Designing a minibinder against a hydrogenase maturation protease

A phenylalanine sits at the heart of this site, on a helix beside an exposed strand edge. The target is a hydrogenase maturation protease from a Terriglobia bacterium, and its partner is a 65-residue minibinder. All structures and effects on binding come from computer modelling, with nothing measured.

Target: MLLALGNPLMADDGAGQEMLAAIQSAASEWGQRVEFVDGGTQGLALLGIFEGRKAVVFLDAVRLGDKAGAVHLLTGQELLRMGGRSTTAHEGSAPDILRALQLLGDTPAEIALVGIEPDKIQTGIGLSETVRRSIPVAAGFARMAINRTLAGVAQ

Starting binder: QEFFEDEDGMSMEVKLKDDILRAYMLYEDDDGEYSRTYSMSVRSKEDIKEFLKIVKEAIELLKSQ

The binder's fourth strand pairs with the target's strand at Val71 and Leu73, while its helix covers that phenylalanine, Phe141. Below, residues numbered up to 65 are the binder's, and higher numbers are the target's. Each design modifies the reference, the best design so far.

1. Problem: Tyr38, on the pairing strand, rests against the target's Val71, Val137 and Phe141. What does Y38F do? Solution: Predicted binding is essentially unchanged, and the starting design remains the reference. Phenylalanine touches the same residues, suggesting that the hydroxyl adds little in this nonpolar patch.

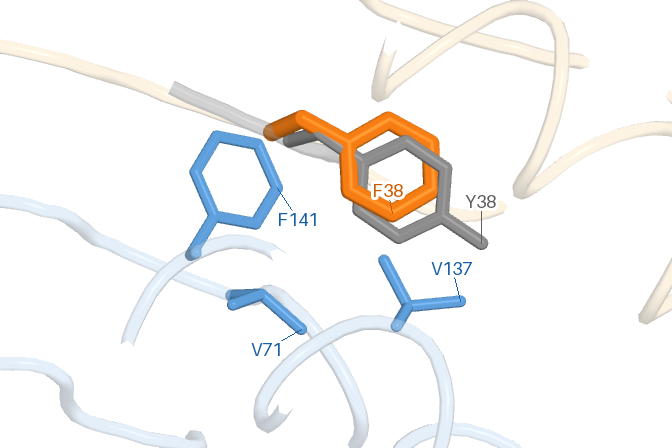
Y38F beside the target's Val71, Val137 and Phe141, with the old side chain gray, the new one orange and target residues blue. Dashes in these pictures mark polar contacts in a single prediction; the discussion ignores those that don't recur across predictions.

2. Problem: On that strand, Tyr34 has no steady contact, while Ser41 hydrogen-bonds to the backbone of Leu73 and Thr75. Helical Glu50 touches Met144. How does Y34V+S41P+E50D fare? Solution: It is about as good a predicted binder, and is not kept. Proline, lacking a backbone NH, trades serine's bonds for packing on the same residues and a backbone bond to Arg148, perhaps an even exchange. Asp50 still reaches Met144, and Val34 stays uninvolved.

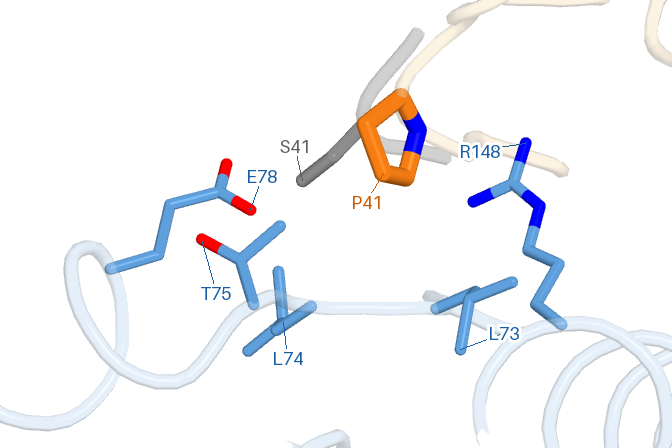
S41P with the target's Leu73, Thr75 and Arg148.

3. Problem: Arg36, also on the pairing strand, lies against Gly69 and Thr130 and hydrogen-bonds to Ser134 and the Thr130 backbone. What follows from R36L? Solution: Predicted binding holds about level, so the reference stands. The binder docks differently, however, with leucine on Val71, Val137 and Phe141. Nonpolar packing in this new arrangement may offset the lost hydrogen bonds.

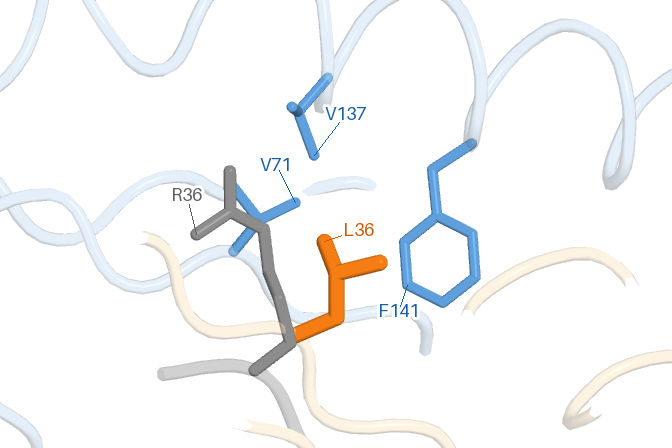
R36L, designs superimposed, with the target's Val71, Val137 and Phe141.

4. Problem: In the binder's helix, Asp47 touches Arg148 and Phe51 touches Phe141. Terminal Gln65 grazes Arg132 and Arg133. What about D47N+F51W+Q65R? Solution: This is a poorer predicted binder, with no reliable placement on the target. A bulkier ring or a more positive charge near arginines could be responsible, but the swaps cannot be separated.

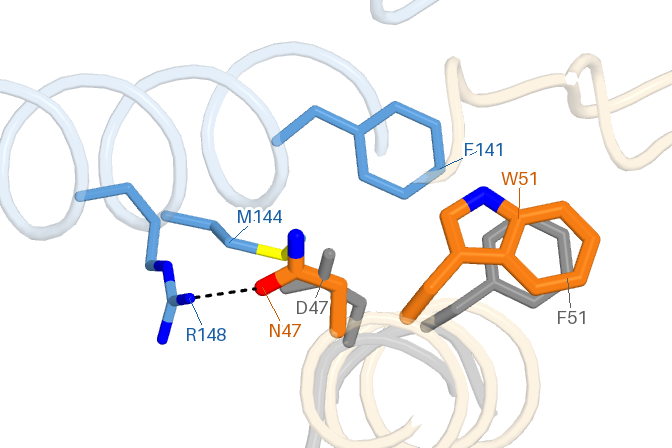
F51W and D47N near the target's Phe141, Met144 and Arg148.

5. Problem: Ala58, in the helix, presses on Val137. What happens with A58G? Solution: Predicted binding is stronger, and this becomes the reference. Glycine only brushes Pro136 and Val137, but Asp47 now meets Met144 and Val55 meets Phe141. Although glycine usually destabilizes helices, removing the methyl may let this one settle more snugly.

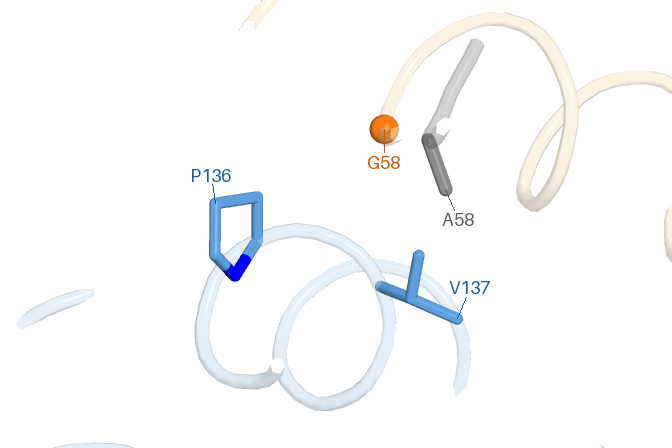
A58G beside the target's Pro136 and Val137.

6. Problem: Arg22, on the third strand, forms a salt bridge with Asp66. Tyr38 covers Val71, Val137 and Phe141, and helical Leu62 touches Arg133. Where does R22H+Y38M+L62M lead? Solution: To weaker predicted binding. His22 makes no lasting contact and Met38 misses Val71, while Met62 retains Arg133. Either loss could contribute.

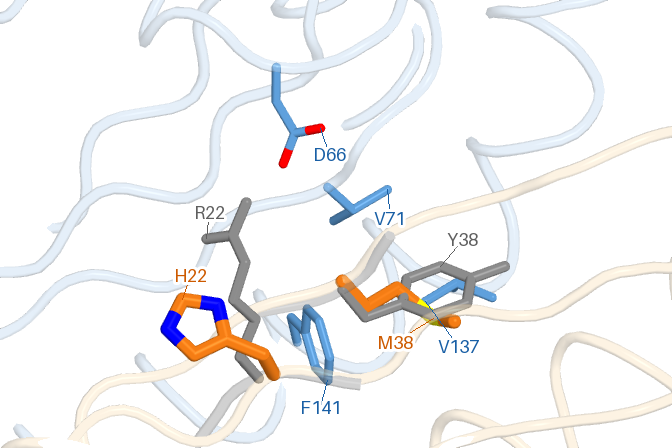
Y38M and R22H with the target's Asp66, Val71, Val137 and Phe141.

7. Problem: Helical Ile54 contacts Val137, Gly140, Phe141 and Met144. Asp30, in a loop, has no stable partner, and Gln65 skims Arg132. What comes of D30K+I54V+Q65D? Solution: A better predicted binder results, and all three swaps carry forward. Val54 gives up only Val137, Leu62 gains Pro136, and Lys30 stays off the target. A closer helix fit or Asp65's negative charge near Arg132 might help, though neither is isolated.

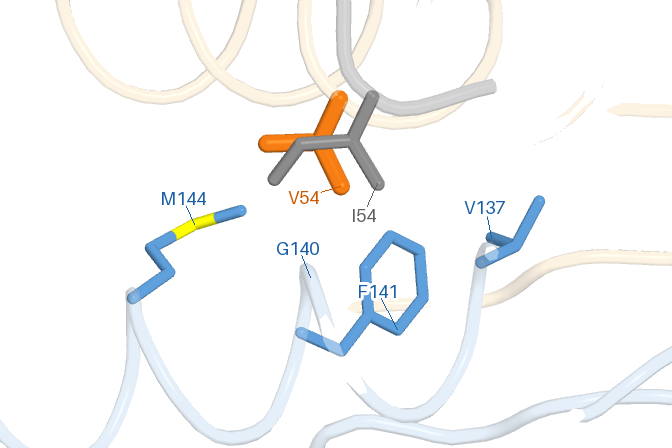
I54V with the target's Val137, Gly140, Phe141 and Met144.

8. Problem: Leu62, late in the helix, now rests on Arg133 and Pro136. How does L62Y compare? Solution: Predicted binding is weaker. Tyrosine keeps both partners and adds a hydrogen bond to Glu129, but Tyr34 loses a bond that the reference makes to the Arg133 backbone. The larger ring may disturb this corner.

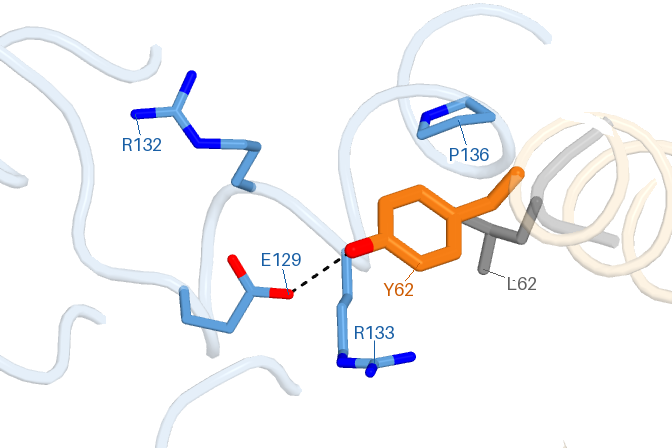
L62Y with the target's Glu129, Arg133 and Pro136.

9. Problem: Arg36 still lies along Gly69 and bonds to Thr130 and Ser134. What does R36M bring? Solution: It is a far poorer predicted binder, and its position on the target is uncertain. Methionine is long and flexible but cannot donate arginine's hydrogen bonds, which plausibly hold this pose in place.

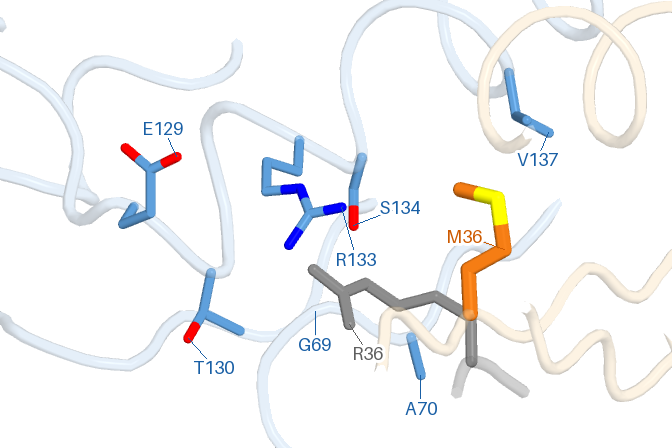
R36M, designs superimposed, near the target's Gly69, Thr130 and Ser134.

10. Problem: Take the same arginine, with its bonds to Thr130 and Ser134. What is the effect of R36A? Solution: Predicted binding is much weaker. The binder shifts to another pose, with alanine against Val71 and Phe141. Leucine also changed the pose, in an earlier background, but alanine may offer too little surface to compensate.

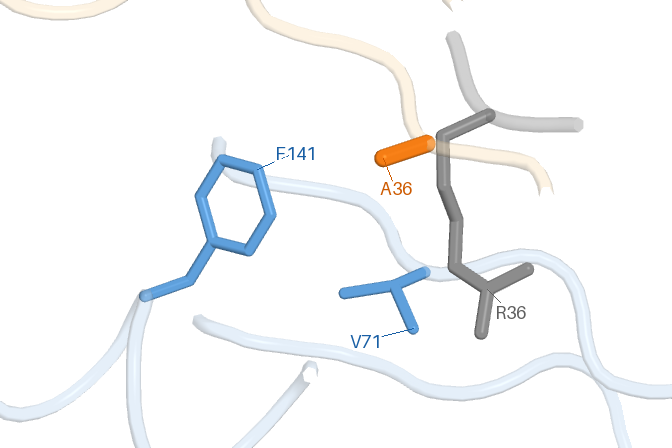
R36A, designs superimposed, with the target's Val71 and Phe141.

11. Problem: Met40 reaches from the pairing strand to Leu73 and Met144. How does M40Q behave? Solution: The design is a much poorer predicted binder. Glutamine keeps Leu73, but both it and Val54 lose Met144. Though similar in length, a polar amide probably suits this oily pocket badly.

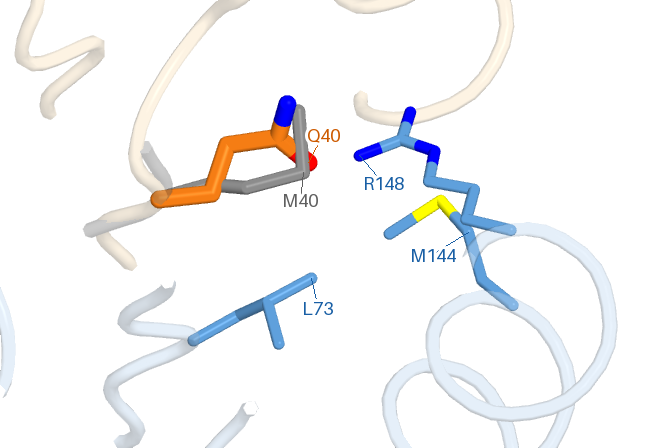
M40Q with the target's Leu73, Met144 and Arg148.

12. Problem: Tyr34 now leans on Arg133 and bonds to its backbone. Ser41 bonds to Leu73 and Thr75, and Glu50 touches Met144. What does Y34A+S41P+E50D yield? Solution: Weaker predicted binding. Pro41 and Asp50 behave as in design 2, but Ala34 leaves Arg133 and the Arg22 salt bridge disappears. Removing tyrosine may cost more now that it has a partner.

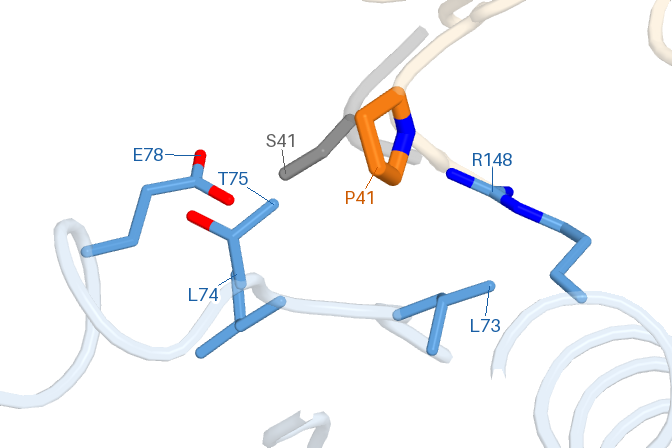
S41P near the target's Leu73, Thr75 and Arg148.

13. Problem: Arg22 pairs its charge with Asp66, in a target loop. What happens under R22A? Solution: Predicted binding is far weaker. Alanine makes no steady contact, and Tyr34 also loses its bond to Arg133. With the histidine in design 6, this suggests that a long, positive side chain helps anchor the binder's sheet.

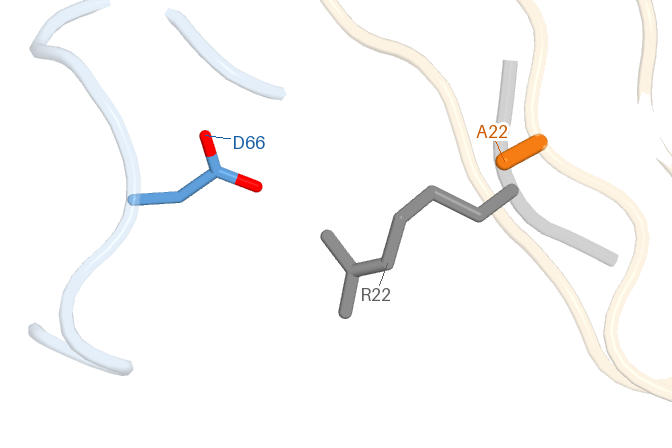
R22A and the target's Asp66.

14. Problem: Tyr34 both packs against and hydrogen-bonds to Arg133. How does Y34V fare alone? Solution: It makes a poorer predicted binder. Valine finds no partner, Arg22 moves from Asp66 to Glu78 and the Leu73 backbone, and Arg36 loses its packing on Gly69 and Thr130. Once engaged, tyrosine seems to steady its neighbors too.

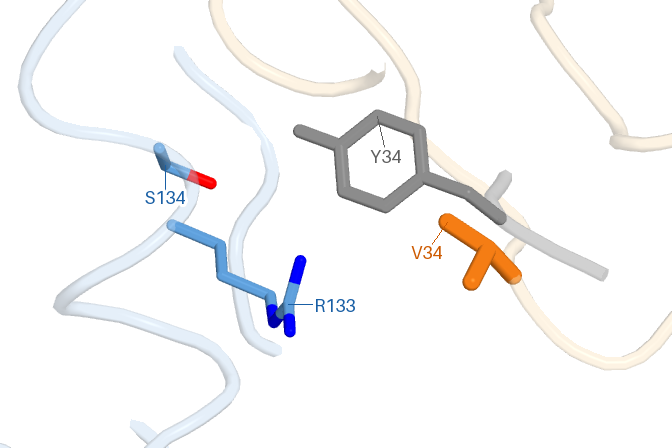
Y34V with the target's Arg133 and Ser134.

15. Problem: Tyr34 and Leu62 both contact Arg133, Leu62 also meets Pro136, and Ser41 bonds to Leu73 and Thr75. What about Y34A+S41P+L62Y? Solution: Predicted binding comes out weaker. Pro41 makes its familiar contacts, and Tyr62 bonds to the backbone of Arg133 and Ser134 but leaves Pro136. With Ala34 out of contact, the new tyrosine apparently cannot substitute for the old.

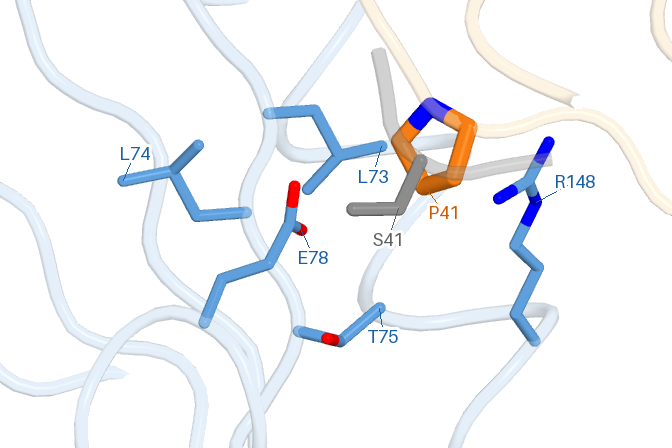
S41P beside the target's Leu73, Thr75 and Arg148.

16. Problem: Neither Glu5, on the first strand, nor helical Glu46 holds a target contact. Ser41 bonds to Leu73 and Thr75. What does E5L+S41P+E46Q do? Solution: This is a better predicted binder and the new reference. Pro41 nestles against Leu73 and Thr75 and bonds through its backbone to Arg148, while Met40 gains Phe141. Leu5 and Gln46 remain uninvolved. Proline may help when Tyr34 is retained, but it is never tested alone, and removing negative charge could also matter.

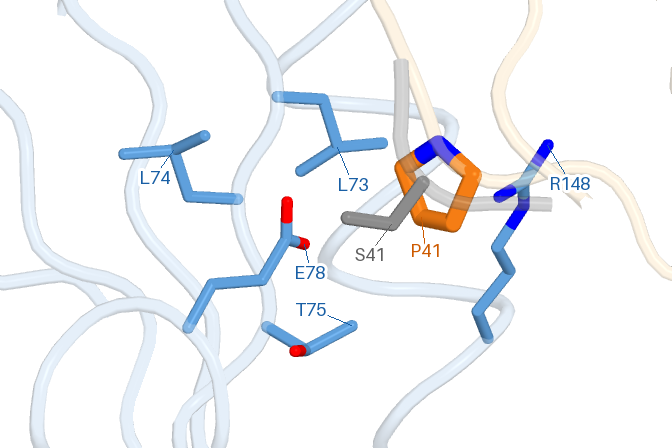
S41P with the target's Leu73, Thr75, Glu78 and Arg148.

17. Problem: Glu50, in the helix, lies against Met144. How does E50W compare? Solution: The predicted binding is weaker. Tryptophan touches both Met144 and Arg148, but Met40 loses Phe141. Its bulk may loosen the central packing, and a negative charge near Arg148 is gone.

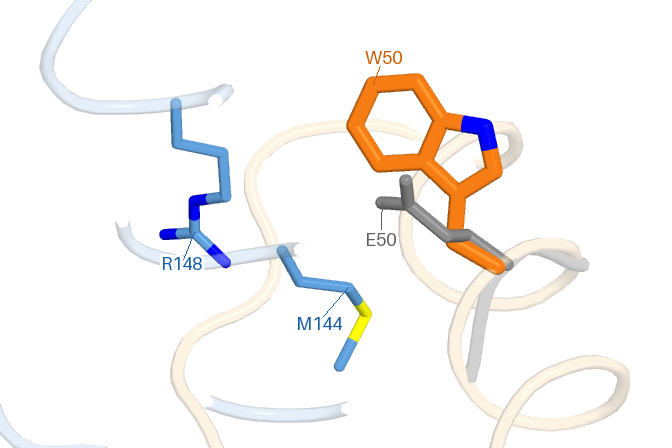
E50W with the target's Met144 and Arg148.

18. Problem: Arg36 stretches past Gly69 to bond with Thr130 and Ser134. What follows from R36Q? Solution: A poorer predicted binder emerges. Glutamine bonds instead to the backbone of Ala68, Gly69 and Ala70, while Met40 loses Phe141 and Pro41 loses Arg148. It is polar, but probably too short to reach arginine's partners.

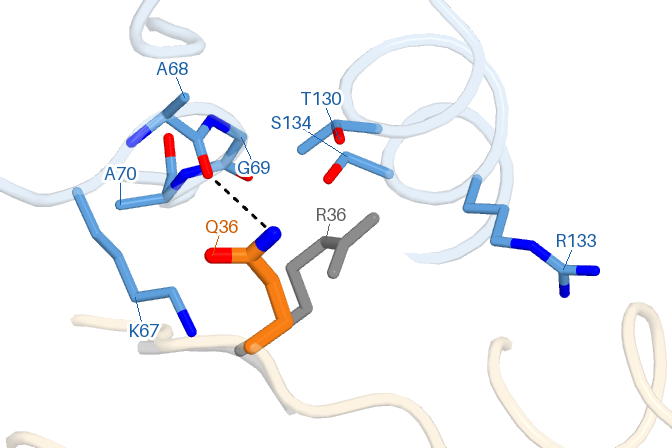
R36Q with the target's Ala68, Gly69, Ala70, Thr130 and Ser134.

19. Problem: Tyr38 sits on Val71, Val137 and Phe141. In the helix, Glu50 touches Met144 and Ile59 grazes Val137. What results from Y38W+E50P+I59S? Solution: Predicted binding is much weaker. Trp38 and Pro50 keep their partners, but Ser59 has none, Tyr34 leaves Arg133 and Val54 leaves Met144. Proline may distort the helix, or tryptophan may crowd the interface.

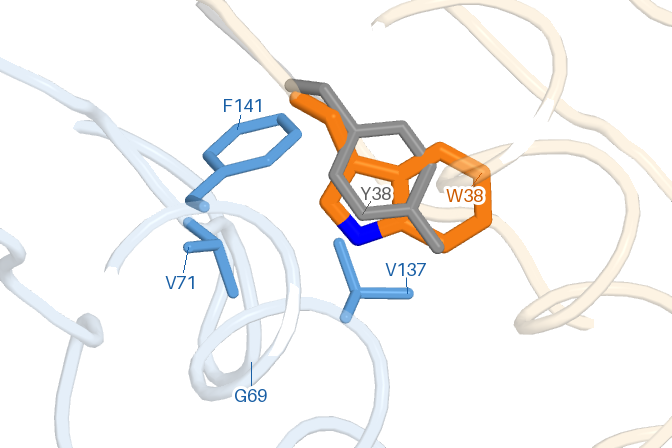
Y38W with the target's Val71, Val137 and Phe141.

The best overall is design 16, which carries E5L+D30K+S41P+E46Q+I54V+A58G+Q65D. It is a far better predicted binder than the start, with a confidently modelled interface.

Final binder: QEFFLDEDGMSMEVKLKDDILRAYMLYEDKDGEYSRTYSMPVRSKQDIKEFLKVVKEGIELLKSD

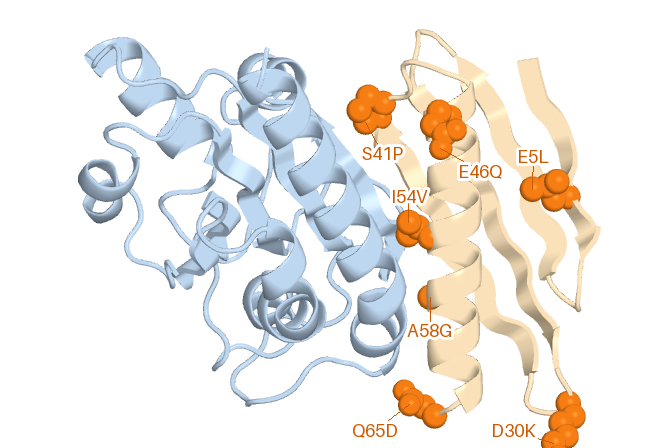
The final complex, target pale blue and binder pale orange, with side chains that differ from the start as orange spheres.

What does this target want? The predictions favor backbone pairing of binder residues 37 and 39 with Val71 and Leu73, beside a nonpolar cover over Val137, Phe141 and Met144. That cover uses tyrosine or phenylalanine at 38, methionine at 40 and phenylalanine at 51. On the helix, they favor glycine at 58 and leucine at 62. Val54 and Pro41 also fit, though their individual benefit is unproven.

Around the rim, the predictions favor long side chains with specific partners: Arg22 for Asp66, Arg36 for Thr130 and Ser134, and Tyr34 for Arg133. Asp47 adds a salt bridge to Arg148. They argue against shortening those long anchors, putting a polar amide at 40, or placing large aromatic rings at 50 or 62, where a new contact comes with a loss elsewhere.